# Design review: a nanobody against a diguanylate cyclase

The target was a diguanylate cyclase from Pseudomonadota, possibly a single domain of it. Such enzymes make the bacterial messenger cyclic di-GMP. The site spanned several strands, their adjoining loops and the flanking helices.

Target sequence: MLMIDVDHFKTINDEDGHEAGDRALRGLAQTLGQTVRATDLAGRWGGEEFLVICPETGPGGALTLAETLRGRVEGADFGLPRRVTVSIGVASSHAGIALDALLRDADAALYRAKAAGRNRVATTRPSAEPAG

Starting nanobody: QVQLQQSGGGLVQAGGSLRLSCAASGRTESIISSGWFRQAPGKEREFVGGILWRIGRTTYADSVRGRFTISRDDAKATVYLQMNSLKPEDTAVYYCATRDLSRGGSFGEEGYIWGQGTQVTVSS

Structure prediction before any mutation:
């Protein structure tokens, strides 16, 4: 599961106008649609937040998808005066009826990506780097 | 499948309050999120606020933050929009929208299930 949020979306709306914000959301939706697989479930759930559920993708594959998406958004031209980036939280389930826990984990991971400086992917666990 | 029935709305003076309701029926277990949108005359539909049903997380558009509150009643499968300190600028048709699990590739309004709309009018 990927939880995705447009970085600095308030700033886009405030400085570039509401229509610019709408273009950013449409561009992101198009990029998501071009990046996810036919078996993935994806959609916007909030104003600038998107969710992707990957039922046939393991933890490594989900992380690769998230980084591919982040990179494509960073490199894309949305026709806006500023670059658009996203922060992505990734969570994976080990068992079937953990949807609530999966959502909480992805949301927490998204928060960590934003706190770490945005325009990045975070998971429920830190990278392979040691904690100390 | 999920069907939405909206209620509430109407005419209120500026500074007043209203509560909108959006009751879901059918296979409500598939609901991931619900949201509120509004459309003023001559304007495009805009996001007002949303809630992730499973975990209760809410988010709001800046124009309503601090004035509007979204809540839910799981037993009734109903989401509420409490609107306080209403302004004439809040005048619009308000729609609830619900997203369940869908196959990938569609991020447009085709992925939402929409309520019928409720007029809110705020007079000066």
């Amino acid at each position: 599961m990927l939880m995705i949020d447009v970085d600095h979306f308030k700033t886009i709306n405030d400085e570039d106008g509401h229509e610019a914000g709408d273009r950013a959301l449409r561009g992101l939706a198009q990029t998501l649609g071009q990046t996810v697989r036919a078996t993935d479930l994806a959609g916007r759930w909030g104003g600038e937040e998107f969710l992707v559920i990957c039922p046939e993708t393991g933890p490594g594959g989900a992380l690769t998808l998230a980084e591919t998406l982040r990179g494509r958004v960073e490199g894309a031209d949305f026709g806006l005066p500023r670059r658009v980036t996203v922060s992505i939280g990734v969570a994976s389930s080990h068992a079937g009826i953990a949807l609530d826990a999966l959502l909480r984990d992805a949301d927490a991971a998204l928060y960590r990506a934003k706190a770490a400086g945005r325009n990045r992917v975070a998971t429920t666990r830190p990278s392979a780097e040691p904690a100390g | 499948q999920v069907q939405l029935q909206q209620s509430g709305g109407g005419l209120v003076q500026a500074g007043g309050s209203l509560r909108l309701s959006c009751a879901a029926s059918g296979r409500t277990e598939s609901i991931i999120s619900s949201g509120w949108f509004r459309q003023a005359p001559g304007k495009e539909r805009e996001f007002v606020g949303g809630i992730l049903w499973r975990i209760g997380r809410t988010t709001y558009a800046d124009s309503v933050r601090g004035r509007f509150t979204i809540s839910r009643d799981d037993a009734k499968a109903t989401v509420y929009l409490q609107m306080n300190s209403l302004k004439p600028e809040d005048t619009a048709v308000y729609y609830c929208a619900t997203r369940d699990l869908s196959r990938g590739g569609s991020f447009g309004e085709e992925g939402y299930i929409w309520g019928q709309g409720t007029q809110v009018t705020v007079s000066s």

Structures and outcomes alike came from a model's predictions, with nothing measured in a laboratory. Numbering is sequential along each chain and follows no antibody scheme.

Initially, the binder's CDR2 loop lay against target Trp45 and the helix carrying Asp100, Leu103 and Asp107. In CDR3, binder Phe107 nestled among target residues including Ala29, Leu32 and Phe50, while binder Arg99 and Tyr112 hydrogen-bonded to the target's Arg44 backbone. Each design was built from and compared with the incumbent, the best design so far.

## 1. Position 54

Swapping arginine 54 to tyrosine in CDR2 weakened predicted binding. The arginine had rested against target Leu103 and formed a salt bridge with Asp100. The variant could not be placed reliably, but losing that charge pair was a plausible cause.

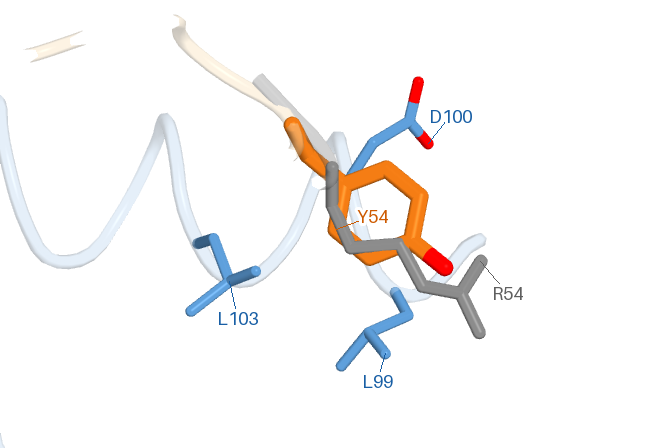
Arginine 54 to tyrosine, with the old side chain gray, the new one orange, and target Leu99, Asp100 and Leu103 blue. In every panel, a dashed line is a polar contact in that particular model; the text goes by what most predictions agree on, which may be fewer bonds.

## 2. Positions 55 and 107

Isoleucine 55 to arginine in CDR2, with phenylalanine 107 to tryptophan in CDR3, ranked worse. The isoleucine had touched target Asp100, Leu103 and Arg104, and the phenylalanine had occupied the hydrophobic patch around target Leu32. Added charge or bulk may have fitted poorly, but no dependable pose emerged.

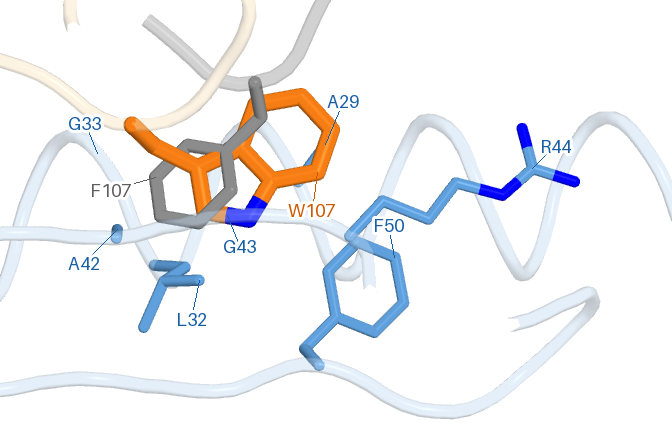
Phenylalanine 107 to tryptophan, near target Ala29, Leu32 and Phe50.

## 3. Positions 55 and 107

Changing isoleucine 55 to threonine and phenylalanine 107 to isoleucine was expected to reduce affinity. Both replacements offered less nonpolar surface to the same target patches, which may have loosened the packing. Their contacts remained uncertain, and neither swap was tested alone.

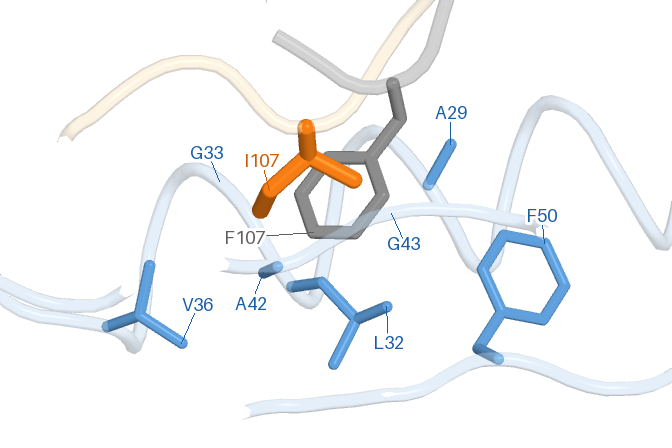
Phenylalanine 107 to isoleucine, near target Leu32, Val36 and Phe50.

## 4. Positions 55 and 112

With isoleucine 55 to leucine and tyrosine 112 to phenylalanine, the design was less likely to bind, by the model. One swap reshaped the side chain facing target Leu103. The other removed the CDR3 hydroxyl that had bonded to the target's Arg44 backbone. Either could have mattered, and the binder's placement was unresolved.

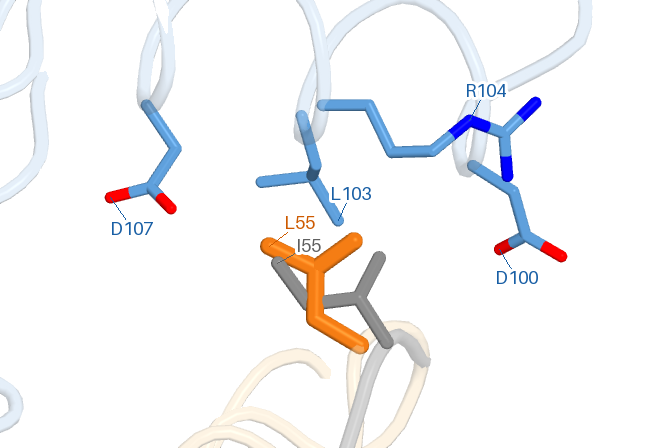
Isoleucine 55 to leucine, beside target Asp100, Leu103 and Arg104.

## 5. Positions 32, 50 and 102

Isoleucine 32 to threonine, glycine 50 to glutamate and serine 102 to arginine, one swap per CDR, together ranked worse. Binder Ile32 and Gly50 had only grazed target Leu51 and Trp45, respectively, and Ser102 had lacked a consistent partner. These sparse contacts did not explain the result, and the variant had no reliable pose. The starting nanobody remained the incumbent.

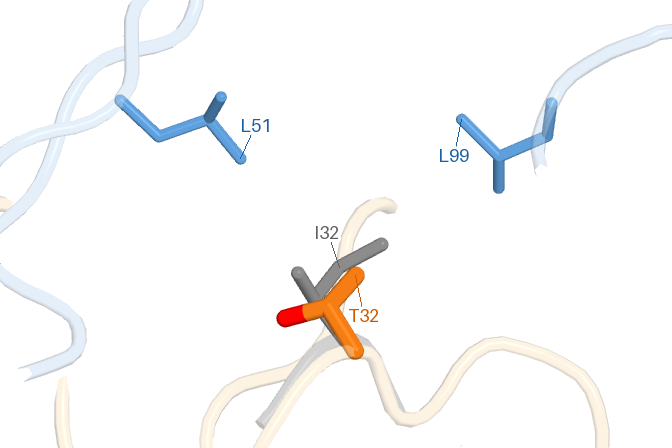
Isoleucine 32 to threonine, overlaid on the earlier pose near target Leu51 and Leu99.

## 6. Positions 99, 105 and 108

Arginine 99 to tyrosine, glycine 105 to lysine and glycine 108 to phenylalanine, all in CDR3, strengthened predicted binding. Position 99 stayed against target Gly43 but traded a hydrogen bond to the Arg44 backbone for one to Ala42. Neither glycine had held a steady contact, whereas Lys105 reached target Val36 and the Gly33 backbone, and Phe108 leaned on target Arg44.

Elsewhere, binder Ser106 gained a backbone bond with target Ala42, and framework Glu44 a salt bridge with target Arg26. Broader CDR3 contact probably helped, though no single swap could be credited. All three were carried forward.

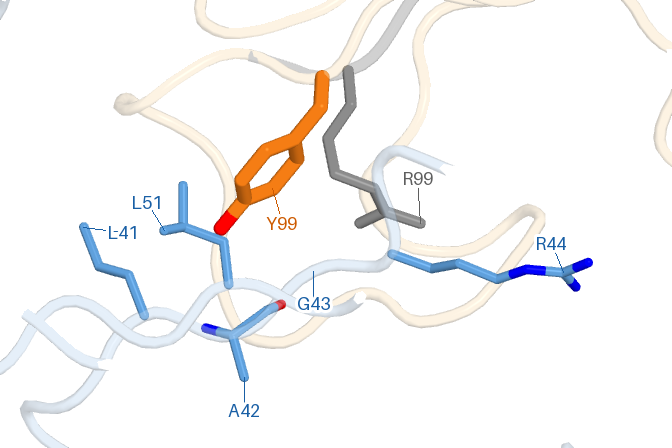
Arginine 99 to tyrosine, beside target Ala42, Gly43 and Arg44.

## 7. Positions 52 and 105

Leucine 52 to threonine in CDR2, with lysine 105 to glutamate, ranked far worse. The leucine had covered target Met3 and Trp45, and the lysine had bonded to the target's Gly33 backbone. Threonine is less hydrophobic and glutamate cannot donate that bond, so either may have hurt. The new contacts could not be established.

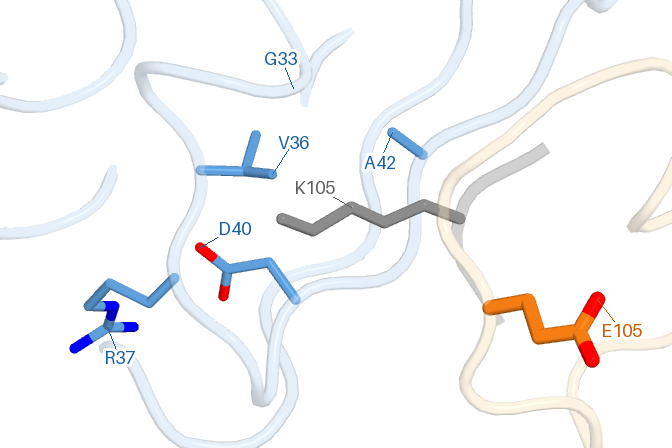
Lysine 105 to glutamate, near target Gly33, Val36 and Asp40.

## 8. Position 106

Swapping serine 106 to alanine in CDR3 was expected to enhance affinity greatly. Both residues made backbone hydrogen bonds with target Ala42 and Arg44, but their neighbours shifted. Binder Gly104 gained a backbone bond with target Ala42, and Phe107 one with target Arg44, while Leu101 left target Ile53 and Lys105 left target Gly33 and Val36.

Removing the hydroxyl may have let the loop lie more snugly along the target strand. This design became the incumbent.

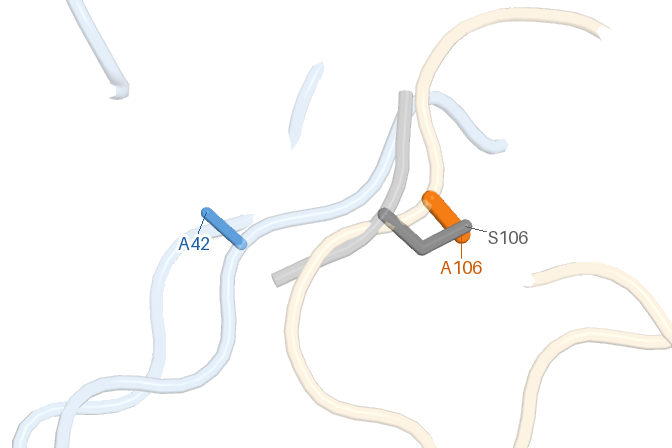
Serine 106 to alanine, beside target Ala42.

## 9. Position 104

Glycine 104 to alanine in CDR3 made predicted binding much weaker. The backbone bond with target Ala42 gave way to glancing contacts with Asp40, Leu41 and Ala42. Disturbed pairing with the strand was a likely cause.

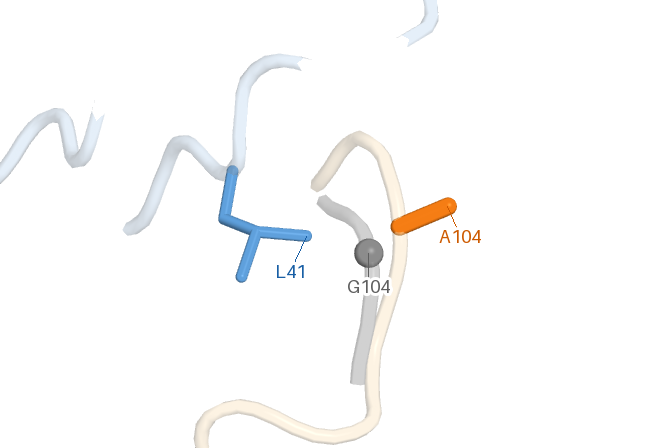
Glycine 104 to alanine, beside target Leu41.

## 10. Positions 33 and 103

The design combining serine 33 to phenylalanine in CDR1 and arginine 103 to isoleucine in CDR3 ranked far worse. The new ring pressed against target Arg44 and Trp45, where serine had only brushed Trp45, and position 103 lost its faint contact with target Leu41. Binder Ala106 lost its bond with target Arg44, and Phe107 slipped off target Ala29 and Gly43. The added bulk may have displaced CDR3, although the swaps were not separated.

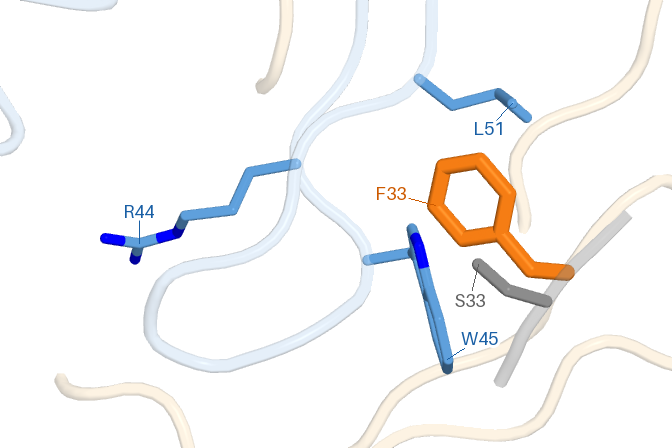
Serine 33 to phenylalanine, near target Arg44, Trp45 and Leu51.

## 11. Positions 106 and 112

Alanine 106 to serine, with tyrosine 112 to leucine, left the design much less likely to bind, by the model. Serine kept its own backbone bonds, but those from binder Gly104 and Phe107 disappeared, reversing gains from design 8. Leucine also lost the tyrosine's bond to target Arg44, at a cost that could not be isolated.

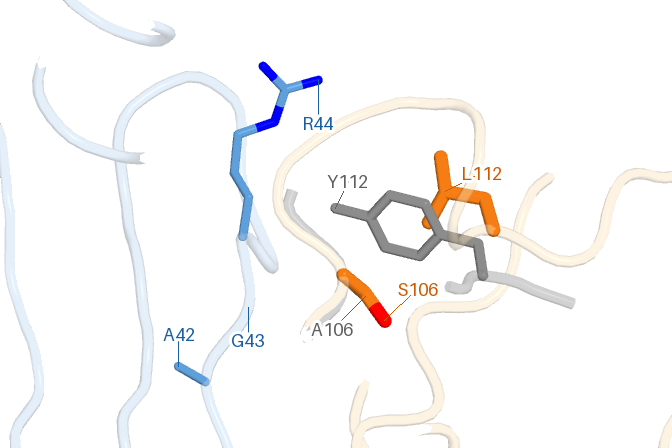
Alanine 106 to serine and tyrosine 112 to leucine, along target Ala42, Gly43 and Arg44.

## 12. Position 57

Changing arginine 57 to asparagine in CDR2 was expected to reduce affinity sharply. Arginine had lain against target Trp45 and formed salt bridges with Glu49 and Asp107. Asparagine managed only a hydrogen bond to Asp107, suggesting that this acidic patch called for reach and positive charge.

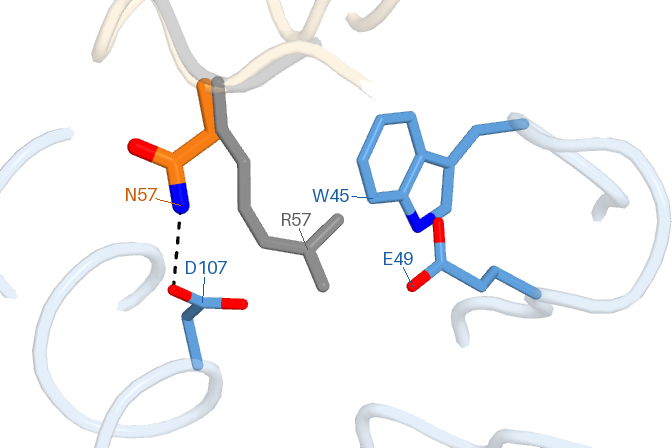
Arginine 57 to asparagine, among target Trp45, Glu49 and Asp107.

## 13. Position 55

Isoleucine 55 to asparagine ranked far worse. Isoleucine had fitted against target Asp100, Leu103 and Arg104, whereas the variant found no trustworthy placement. A polar amide probably suited neither the leucine nor the carbon stems of its charged neighbours.

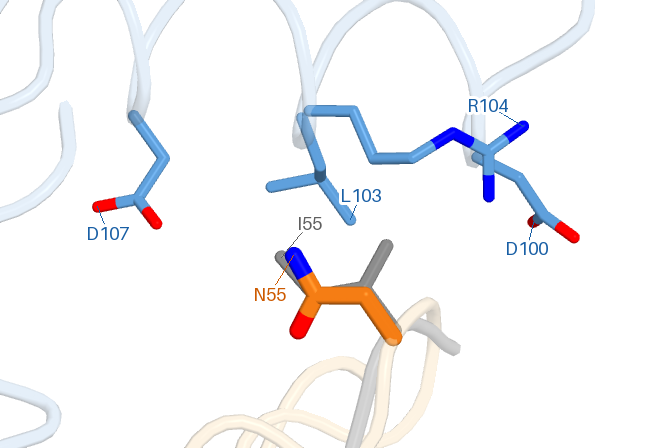
Isoleucine 55 to asparagine, overlaid on the earlier pose near target Asp100, Leu103 and Arg104.

## 14. Position 108

After swapping phenylalanine 108 to glycine, predicted binding was much weaker. The ring had spanned target Leu25, Arg26 and Arg44, and glycine held none of them. Binder Ala106 and Phe107 also lost their bonds to target Arg44, so the ring may have braced the loop as well.

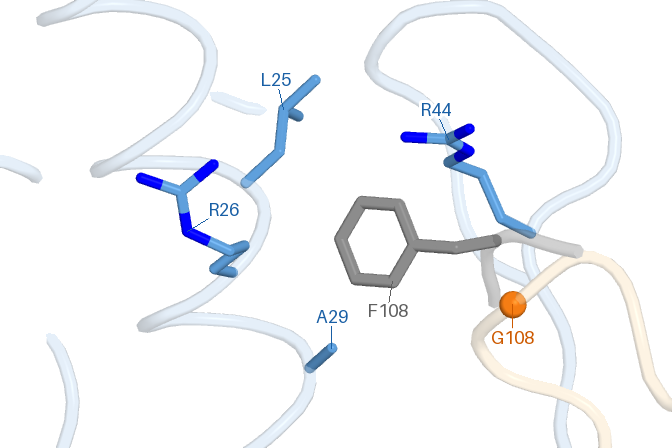
Phenylalanine 108 to glycine, near target Leu25, Arg26 and Arg44.

## 15. Positions 99, 103 and 108

Tyrosine 99 to glutamate, arginine 103 to lysine and phenylalanine 108 to methionine together ranked far worse. Glu99 still touched target Gly43 but lost the Ala42 bond, while Lys103 skimmed target Leu41 as arginine had. Met108 kept target Leu25 and Arg44 but exchanged Arg26 for Ala29. The bonds from binder Ala106 and Phe107 to target Arg44 vanished again, perhaps through the loss of either aromatic ring.

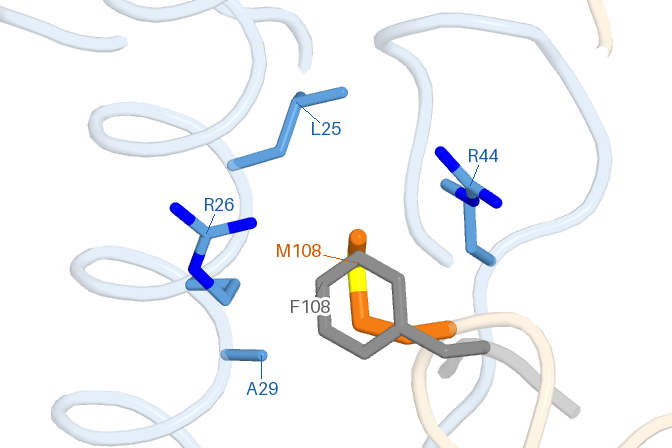
Phenylalanine 108 to methionine, near target Leu25, Ala29 and Arg44.

## 16. Positions 104 and 105

Glycine 104 to arginine, with lysine 105 to arginine, ranked better. Position 104 kept its backbone bond with target Ala42, and position 105 kept the bonds that lysine had by then made to the target's Arg37 and Asp40 backbone. Binder Tyr99 gained a bond to the target's Gly43 backbone and contact with Leu51.

Glycine was therefore not essential at 104, though the contacts did not explain why arginine preserved a bond that alanine had lost. Neither swap was tested alone, and both were kept.

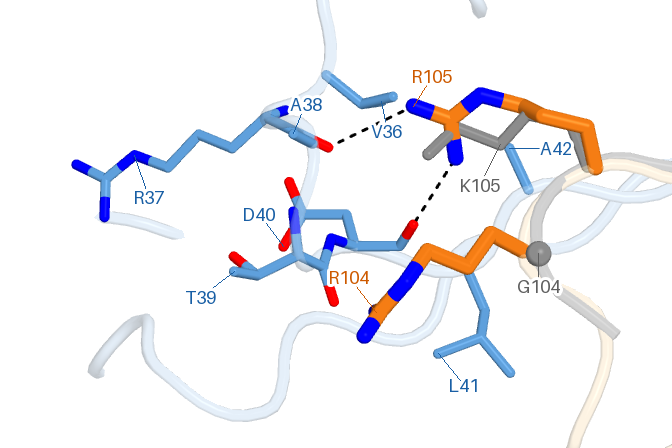
Glycine 104 to arginine and lysine 105 to arginine, near target Arg37, Asp40 and Ala42.

## What the predictions favored

Design 16 was the best overall and ranked far better than the start. It carried the new residues Tyr99, Arg104, Arg105, Ala106 and Phe108, all in CDR3, and its interface was predicted with confidence.

Final nanobody: QVQLQQSGGGLVQAGGSLRLSCAASGRTESIISSGWFRQAPGKEREFVGGILWRIGRTTYADSVRGRFTISRDDAKATVYLQMNSLKPEDTAVYYCATYDLSRRRAFFEEGYIWGQGTQVTVSS

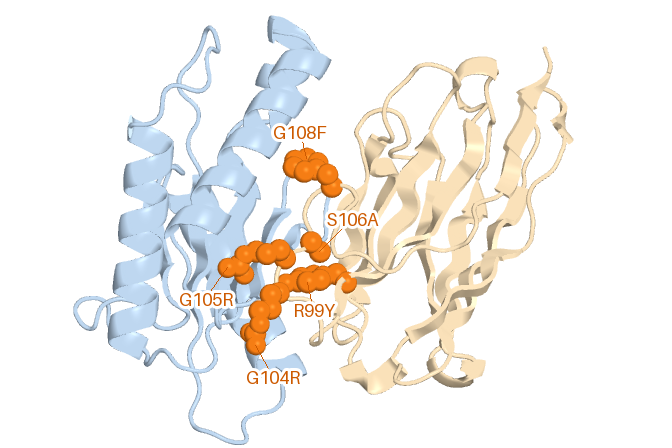
The final complex, with the target pale blue, the binder pale orange and the side chains changed from the start as orange spheres.

The predictions favored a CDR3 backbone paired with target Ala42 and Arg44, with alanine over serine at binder position 106 and phenylalanine at 108 facing the neighbouring helix. Phe107 in the hydrophobic patch, hydrogen-bonding tyrosines at 99 and 112, and arginines at 104 and 105 completed the binder's loop, though their support came only from combined swaps.

In CDR2, the model preferred arginines at 54 and 57 against the target's acidic residues and isoleucine at 55 against target Leu103, with leucine retained at 52 beside target Trp45. It disfavored neutral replacements for those arginines, a polar residue at 55, alanine at 104, and swaps that added contact at the expense of CDR3's backbone pairing.